The target was a DUF3889 domain-containing protein from Bacillaceae.

Target sequence: MKLLRTVPFLLLIGIFYWTIGVQAQIPPYAKWGQVAMKETKERYPNADIIDYHHIGRDTGTSTSTEKFKLWLKEDTREFGLLITITFDKQTEEIIDITSGETTRQQYNRV

Starting minibinder sequence: DEERRRAAIAILEEFARKAKQGDDEGAKDLAMIFYTENGELYEEFLKDPKYAPYLKEAERRFGFADYFRNQ

Co-folded model of the target and the binder:
């Protein structure tokens, strides 16, 4: 009797296998977006990130950049943050992460 | 489009992995990326029993409705 109640559980494990054309392959913008959010929390530990957008990617000869805009809220202010991540095209090693604060008007222009 | 939908699914599945691993901060970041970049797919995925539980879990944990009211 108890074993019959657990049969549906084993069937759920089996269903898990067939779904898999895609393994841990989130799109590049989402991967670099995670890096941008982590860096922002380190630089602004008391801010809430309340908006996020990937602006774009520029590909150079040996490096690429990923750019993001975030809207941050601290107790006393809200502001935008533009983040640029520069990385080696082949190795994906981070070369530099820069950021700059924006007004709402500047944020909306990008 | 199928490529955008596939990308959105990958983000939701990674969210679920982070949540199961106890990485709440990483899970929250991925859920925010999903909602802000794929908001037009949100209603479709709420109707899909395969992915609706992921969205409901994100809402339960993080309260996403307030994040995206201004979308």
């Amino acid at each position: 009797m108890k074993l019959l109640r657990t049969v549906p559980f084993l069937l759920l494990i089996g269903i898990f296998y067939w779904t898999i054309g895609v393994q841990a392959q989130i799109p590049p913008y989402a991967k670099w977006g995670q890096v941008a959010m982590k860096e922002t929390k380190e630089r602004y530990p008391n801010a809430d990130i309340i908006d996020y957008h990937h602006i774009g990617r520029d590909t150079g000869t040996s490096t690429s950049t990923e750019k993001f805009k975030l809207w941050l809220k601290e107790d006393t202010r809200e502001f935008g943050l533009l983040i640029t991540i520069t990385f080696d095209k082949q190795t994906e090693e981070i070369i530099d992460i820069t950021s700059g604060e924006t007004t709402r008007q500047q944020y909306n222009r990008v | 489009d199928e490529e955008r939908r596939r990308a959105a699914i990958a983000i939701l599945e990674e969210f679920a992995r982070k949540a199961k691993q106890g990485d709440d901060e990483g899970a929250k970041d991925l859920a925010m990326i999903f909602y802000t970049e794929n908001g037009e797919l949100y209603e479709e995925f709420l109707k899909d029993p395969k992915y609706a539980p992921y969205l409901k879990e994100a809402e339960r944990r993080f309260g996403f409705a307030d994040y995206f009211r201004n979308q």

All structures and binding outcomes described here were computed, not measured.

The first design, Asp29→Ser, scored above the starting sequence. In the binder's second helix, Asp29 had rested against target Met37 and formed a salt bridge with target Lys41. Serine kept the Met37 contact and hydrogen-bonded to target Gln34, as did the backbone of binder Gly26. Binder Ile33 also reached Met37, while binder Glu25 lost its salt bridge to Lys41. A small, neutral hydroxyl probably suited this spot better than a carboxylate, and the design became the parent sequence.

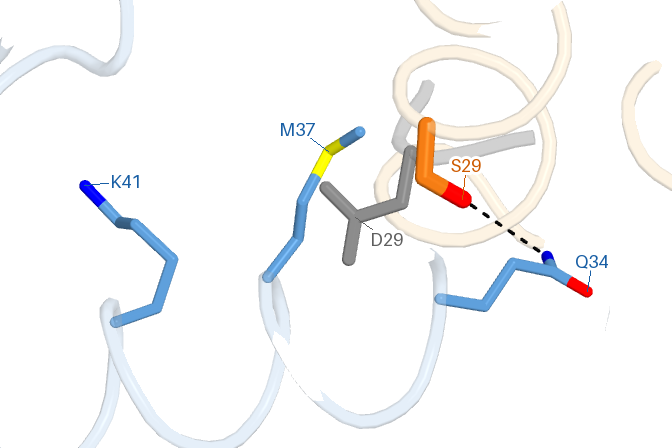
Asp29→Ser with target Gln34, Met37 and Lys41, showing the old side chain in gray, the new one in orange and target residues in blue. The close-ups each come from a single predicted structure, whose polar contacts are dashed; the description keeps to bonds found in a majority of the models.

Met32→Val + Ile33→Gly scored far below the parent sequence. From the middle of helix 2, Met32 had contacted target Met37, Ile49, Ile50 and Tyr52, and Ile33 had covered target Ala30, Gly33, Met37 and Tyr52. The mutant could not be placed reliably on the target. Shrinking both side chains probably hollowed out the hydrophobic center of the interface, although their separate effects were unresolved.

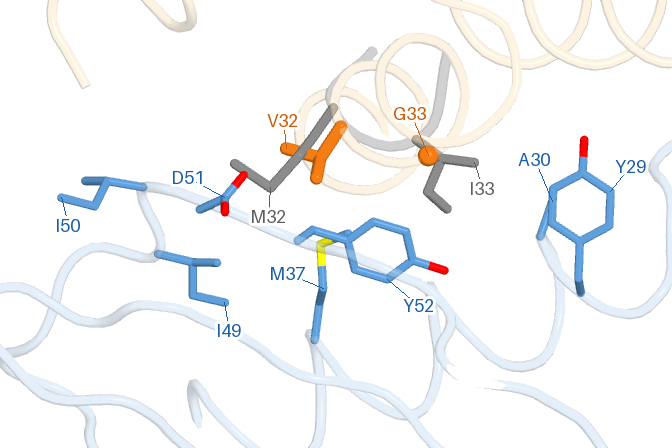
Met32→Val + Ile33→Gly laid onto the earlier pose, with target Ala30, Met37, Ile49, Ile50 and Tyr52 among the residues drawn.

With Thr36→Gly, the design scored below the parent sequence. This helix 2 threonine had lain against target Tyr52 and hydrogen-bonded to its backbone. Glycine did neither. A new backbone hydrogen bond to target His53, and packing between binder Glu37 and target His54, apparently did not compensate. Glycine may also have loosened the helix.

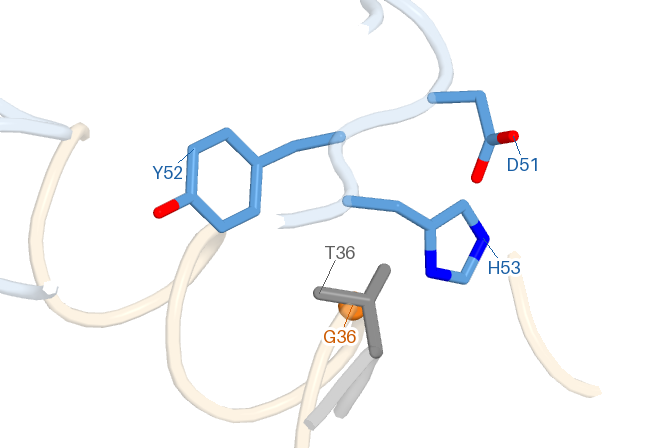
Thr36→Gly beside target Asp51, Tyr52 and His53.

Gly26→Ile + Asn38→Ala, toward opposite ends of helix 2, scored far below the parent sequence. The backbone hydrogen bond from Gly26 to target Gln34 gave way to a glancing isoleucine contact, and alanine lost the faint contact of Asn38 with target Tyr29. Binder Glu37 also lost its packing against target Tyr52 and its hydrogen bond to the backbone of target His54. Both ends of the helix thus seemed less well seated, but neither mutation could be singled out.

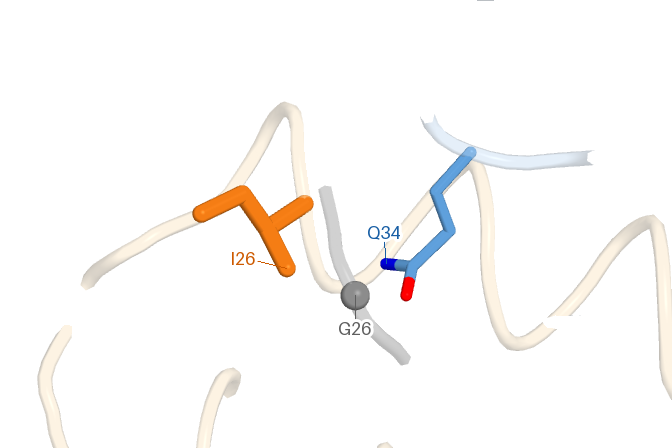
Gly26→Ile beside target Gln34.

The Thr36→Val design scored far below the parent sequence. Valine resembles threonine in shape and still touched target Tyr52, but it had no hydroxyl to bond with that residue's backbone. Binder Glu37 again lost its hold on target Tyr52 and His54, although binder Ile33 gained a contact with target Tyr29. Placing a methyl group against polar backbone may have cost more than removing the side chain altogether.

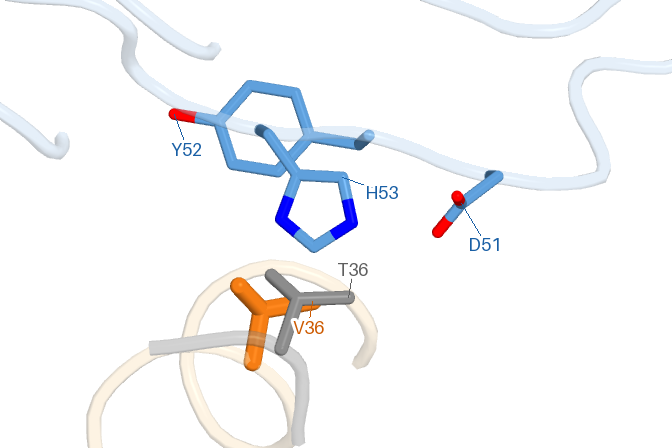
Thr36→Val with target Asp51, Tyr52 and His53.

Combining Glu14→Met + Ser29→Asp gave a design that scored far below the parent sequence. The binder adopted a different pose. Glu14, in helix 1, had lain against target Ile26, whereas methionine met target Met37 and the stretch from Ile49 to Tyr52, a surface previously held by helix 2. Binder Asp29 left target Gln34 and Met37 and hydrogen-bonded to target Tyr29. Because the starting sequence also carried Asp29, the methionine plausibly encouraged the move, but it was not tested alone.

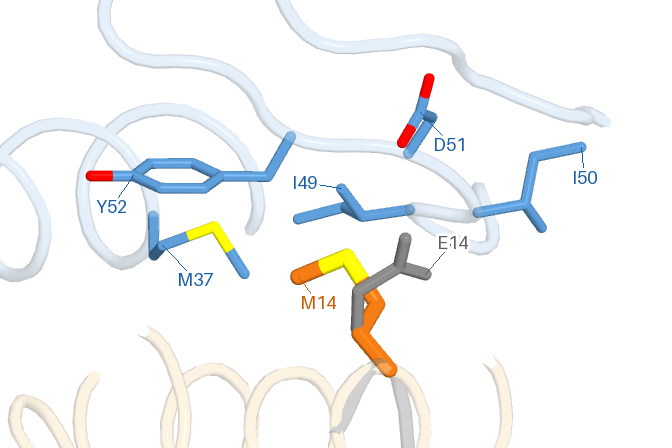
Glu14→Met with target Met37, Ile49, Ile50, Asp51 and Tyr52, with the old binder laid onto the new pose.

Gly26→Asn + Ser29→Val also scored far below the parent sequence. Both helix 2 positions lost their hydrogen bonds to target Gln34. Asparagine bonded to target Lys38 instead, and valine retained packing against target Gln34 and Met37, but binder Ile33 lost touch with Met37. One or both larger side chains may have kept the helix from settling closely on the target.

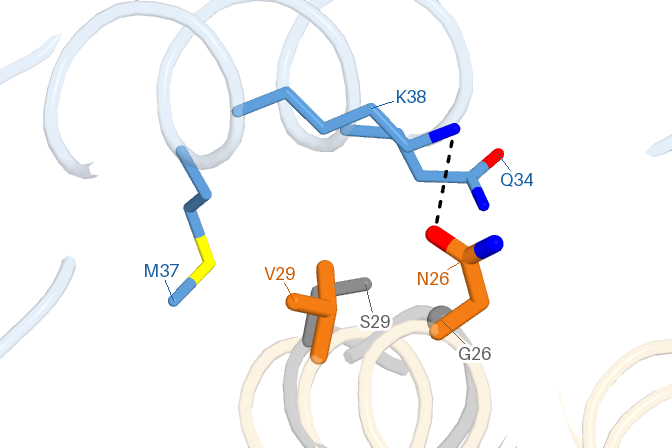
Gly26→Asn + Ser29→Val with target Gln34, Met37 and Lys38.

The design carrying Gly26→Pro + Leu30→Arg scored far below the parent sequence. Both original residues had engaged target Gln34. In the altered pose that resulted, proline made no lasting target contact and arginine formed a salt bridge with target Asp51. Proline could have distorted helix 2, and the new charge could have drawn the binder out of position; the pair did not distinguish these explanations.

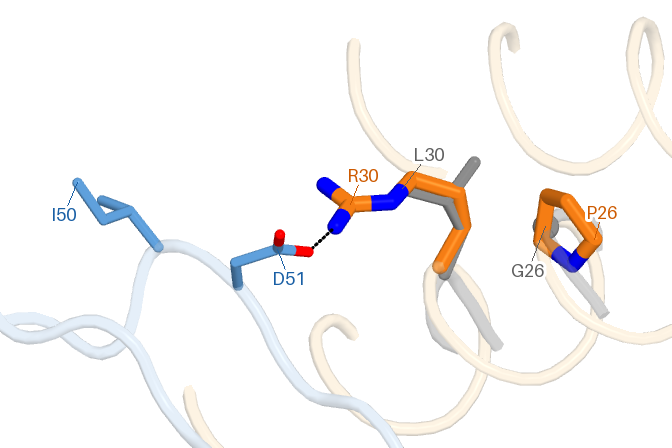
Gly26→Pro + Leu30→Arg with target Ile50 and Asp51, with the old binder superimposed on the new pose.

Leu30→Met scored about level with the parent sequence. Methionine preserved the helix 2 contact with target Gln34 and extended to target Ile26. Binder Gly26 and Ser29 lost their hydrogen bonds to Gln34, while binder Lys18 gained one, and binder Tyr67 bonded to the backbone of target Ile50. Gains and losses appeared to cancel, and leucine was retained.

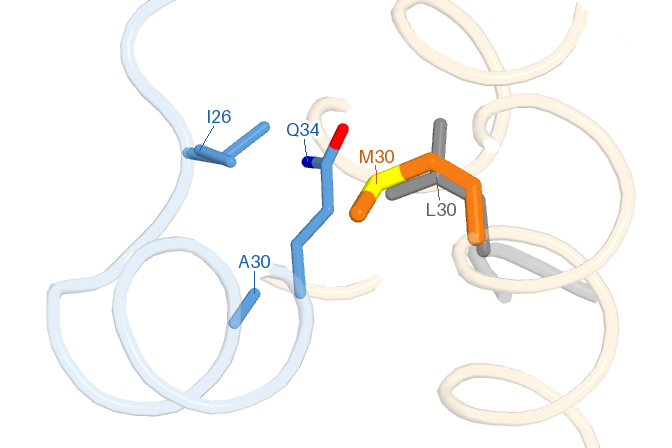
Leu30→Met with target Ile26, Ala30 and Gln34.

In helix 1, Ile11→Pro + Glu14→Asp scored far below the parent sequence. Ile11 had fitted against target Pro27, Tyr29 and Ala30, and Glu14 against target Ile26. No dependable pose emerged for the mutant. Proline interrupts helical hydrogen bonding and aspartate has less reach than glutamate, so either could have undermined this patch.

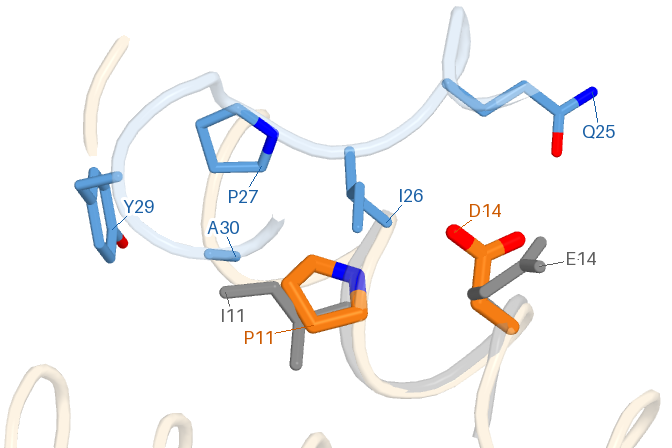
Ile11→Pro + Glu14→Asp laid onto the earlier pose, with target Gln25, Ile26, Pro27, Tyr29 and Ala30.

In helix 2, Glu25→Asp + Tyr42→Ala scored above the parent sequence. Glu25 had made no persistent target contact in the parent, whereas aspartate lay against target Lys41 and formed a salt bridge with it. Neither tyrosine nor alanine at binder position 42 engaged the target consistently. The shorter acid may have presented its charge more favorably, although a contribution from Ala42 could not be excluded. Both mutations were carried forward with Ser29 as the new parent sequence.

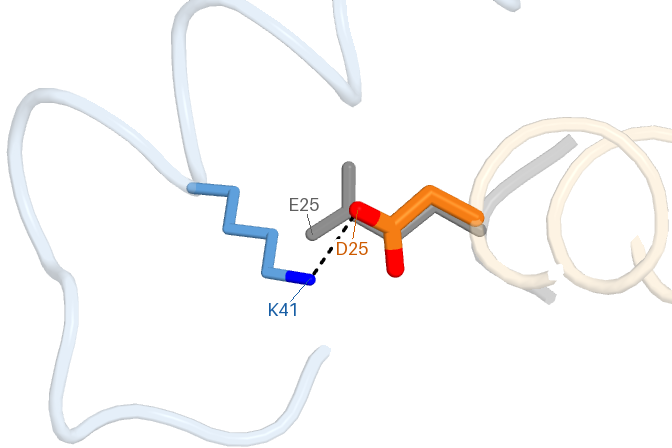
Glu25→Asp beside target Lys41.

Leu30→Met + Ile33→Val scored below this parent sequence. Methionine again added target Ile26, and the hydrogen bonds from binder Gly26 and Ser29 to target Gln34 again disappeared. Valine kept target Ala30 and Tyr52 and gained target Tyr29, but no longer reached target Gly33 or Met37. Since Leu30→Met alone had been neutral in the previous parent, the shorter side chain at binder position 33 was the likelier cause.

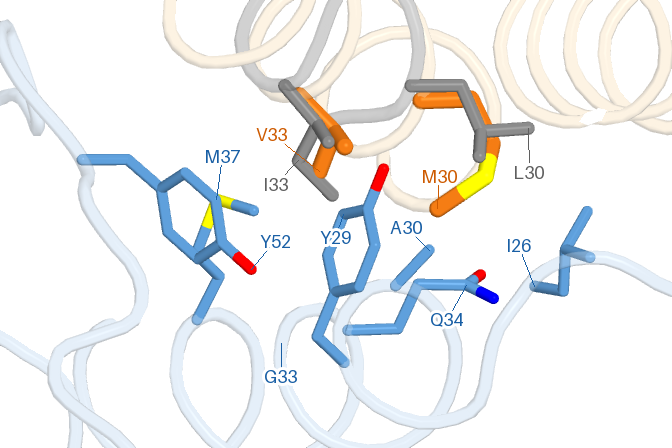
Leu30→Met + Ile33→Val with target Ile26, Tyr29, Ala30, Gly33, Gln34, Met37 and Tyr52.

With Gly39→Lys + Glu59→Ala, the design scored below the parent sequence. These positions, in helices 2 and 3 respectively, had no stable target contact before or after mutation. Elsewhere, binder Asp25 lost its packing against target Lys41 and binder Ile33 gained target Tyr29. These small shifts did not clearly explain the decline.

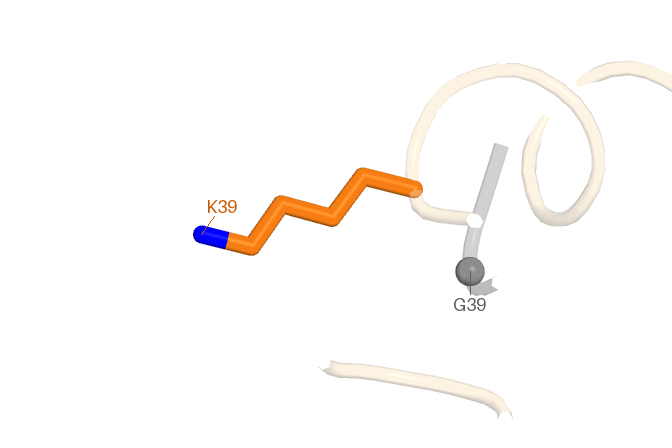
Gly39→Lys, with no target residue near enough to be drawn.

Thr36→Ser scored on a par with the parent sequence and was not adopted. Serine preserved both the packing against target Tyr52 and the hydrogen bond to its backbone, and added a bond to target His53. Binder Lys28 paired with target Asp48, and binder Met32 and Tyr67 reached target Asp51. In exchange, binder Asp25 lost target Lys41 and binder Gly26 lost its bond to target Gln34. Set beside glycine and valine, serine suggested that the hydroxyl was what mattered at position 36.

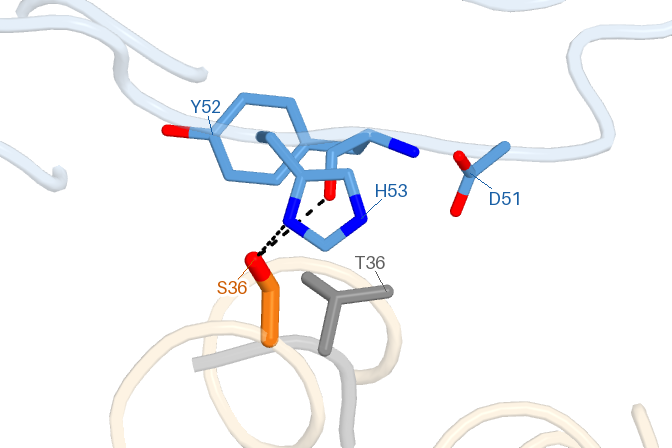
Thr36→Ser next to target Asp51, Tyr52 and His53.

The Leu55→Ile design scored below the parent sequence. Neither residue at this helix 3 position was in regular contact with the target, so the interface offered no explanation. A β-branched side chain may have fitted the binder's own fold less well.

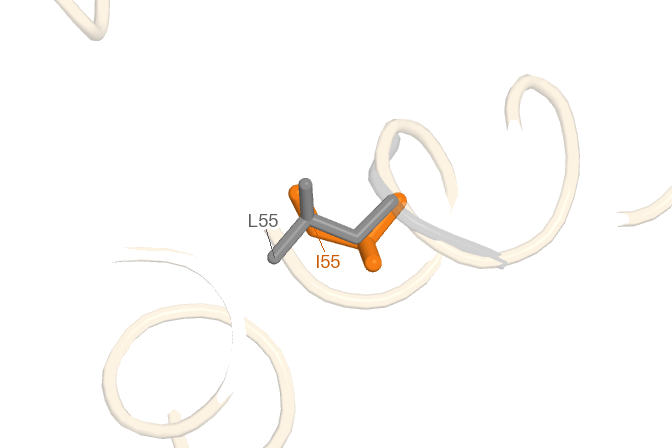
Leu55→Ile, with no target residue close enough to appear.

Tyr35→Arg scored below the parent sequence. The helix 2 tyrosine had made no sustained target contact, and arginine only grazed target Ile50. Binder Lys28 gained a salt bridge with target Asp48, and binder Met32 reached target Asp51. However, the salt bridge from binder Asp25 to target Lys41 was lost, as were the bonds from binder Gly26 and Ser29 to target Gln34. Each had been lost in a neutral design, but losing them together may have been costly.

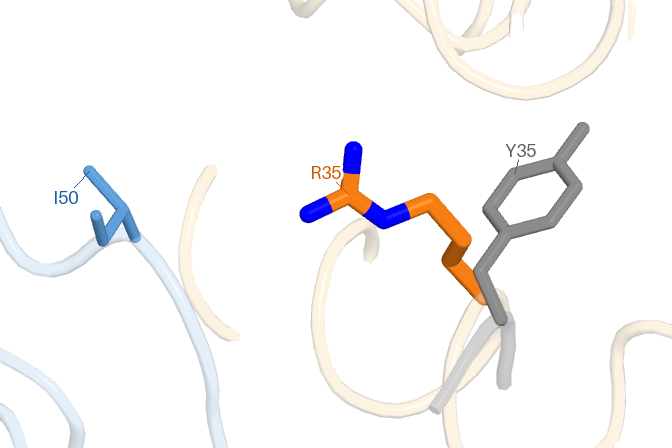
Tyr35→Arg beside target Ile50.

The best design overall was Glu25→Asp + Asp29→Ser + Tyr42→Ala. It scored above the starting sequence, and its interface was predicted with confidence.

Final sequence: DEERRRAAIAILEEFARKAKQGDDDGAKSLAMIFYTENGELAEEFLKDPKYAPYLKEAERRFGFADYFRNQ

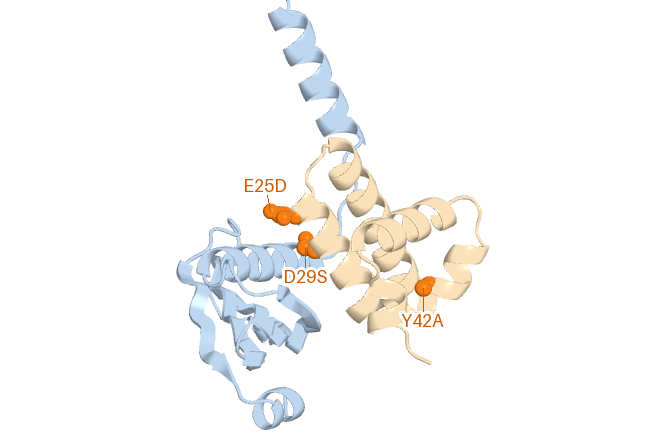
The whole final complex, with the target in pale blue, the binder in pale orange and the mutated binder side chains Asp25, Ser29 and Ala42 as orange spheres.

The predictions favored a binder whose second helix laid large hydrophobic side chains, Met32 and Ile33, across target Ala30, Gly33, Met37, Ile49 and Tyr52. On one side, they favored a hydroxyl at binder position 36, from threonine or serine, to bond with the backbone of target Tyr52. Nearby in the best design, binder Glu37 bonded to the backbone of target His54 and binder Asn38 to target Tyr29. On the other side, the preferred arrangement set the binder's small Gly26 and Ser29, with leucine or methionine at position 30, against target Gln34. Binder Asp25 paired with target Lys41, although that salt bridge appeared replaceable. Helix 1 covered target Ile26 and Pro27 through Ala7, Ala10, Ile11 and Glu14.

The predictions disfavored shrinking the hydrophobic center, removing the hydroxyl at binder position 36 or placing arginine at 35. On the evidence of paired mutations only, they also disfavored larger residues at 26 and 29, prolines in the contacting helices, and methionine at 14 or arginine at 30, each of which accompanied a change of pose.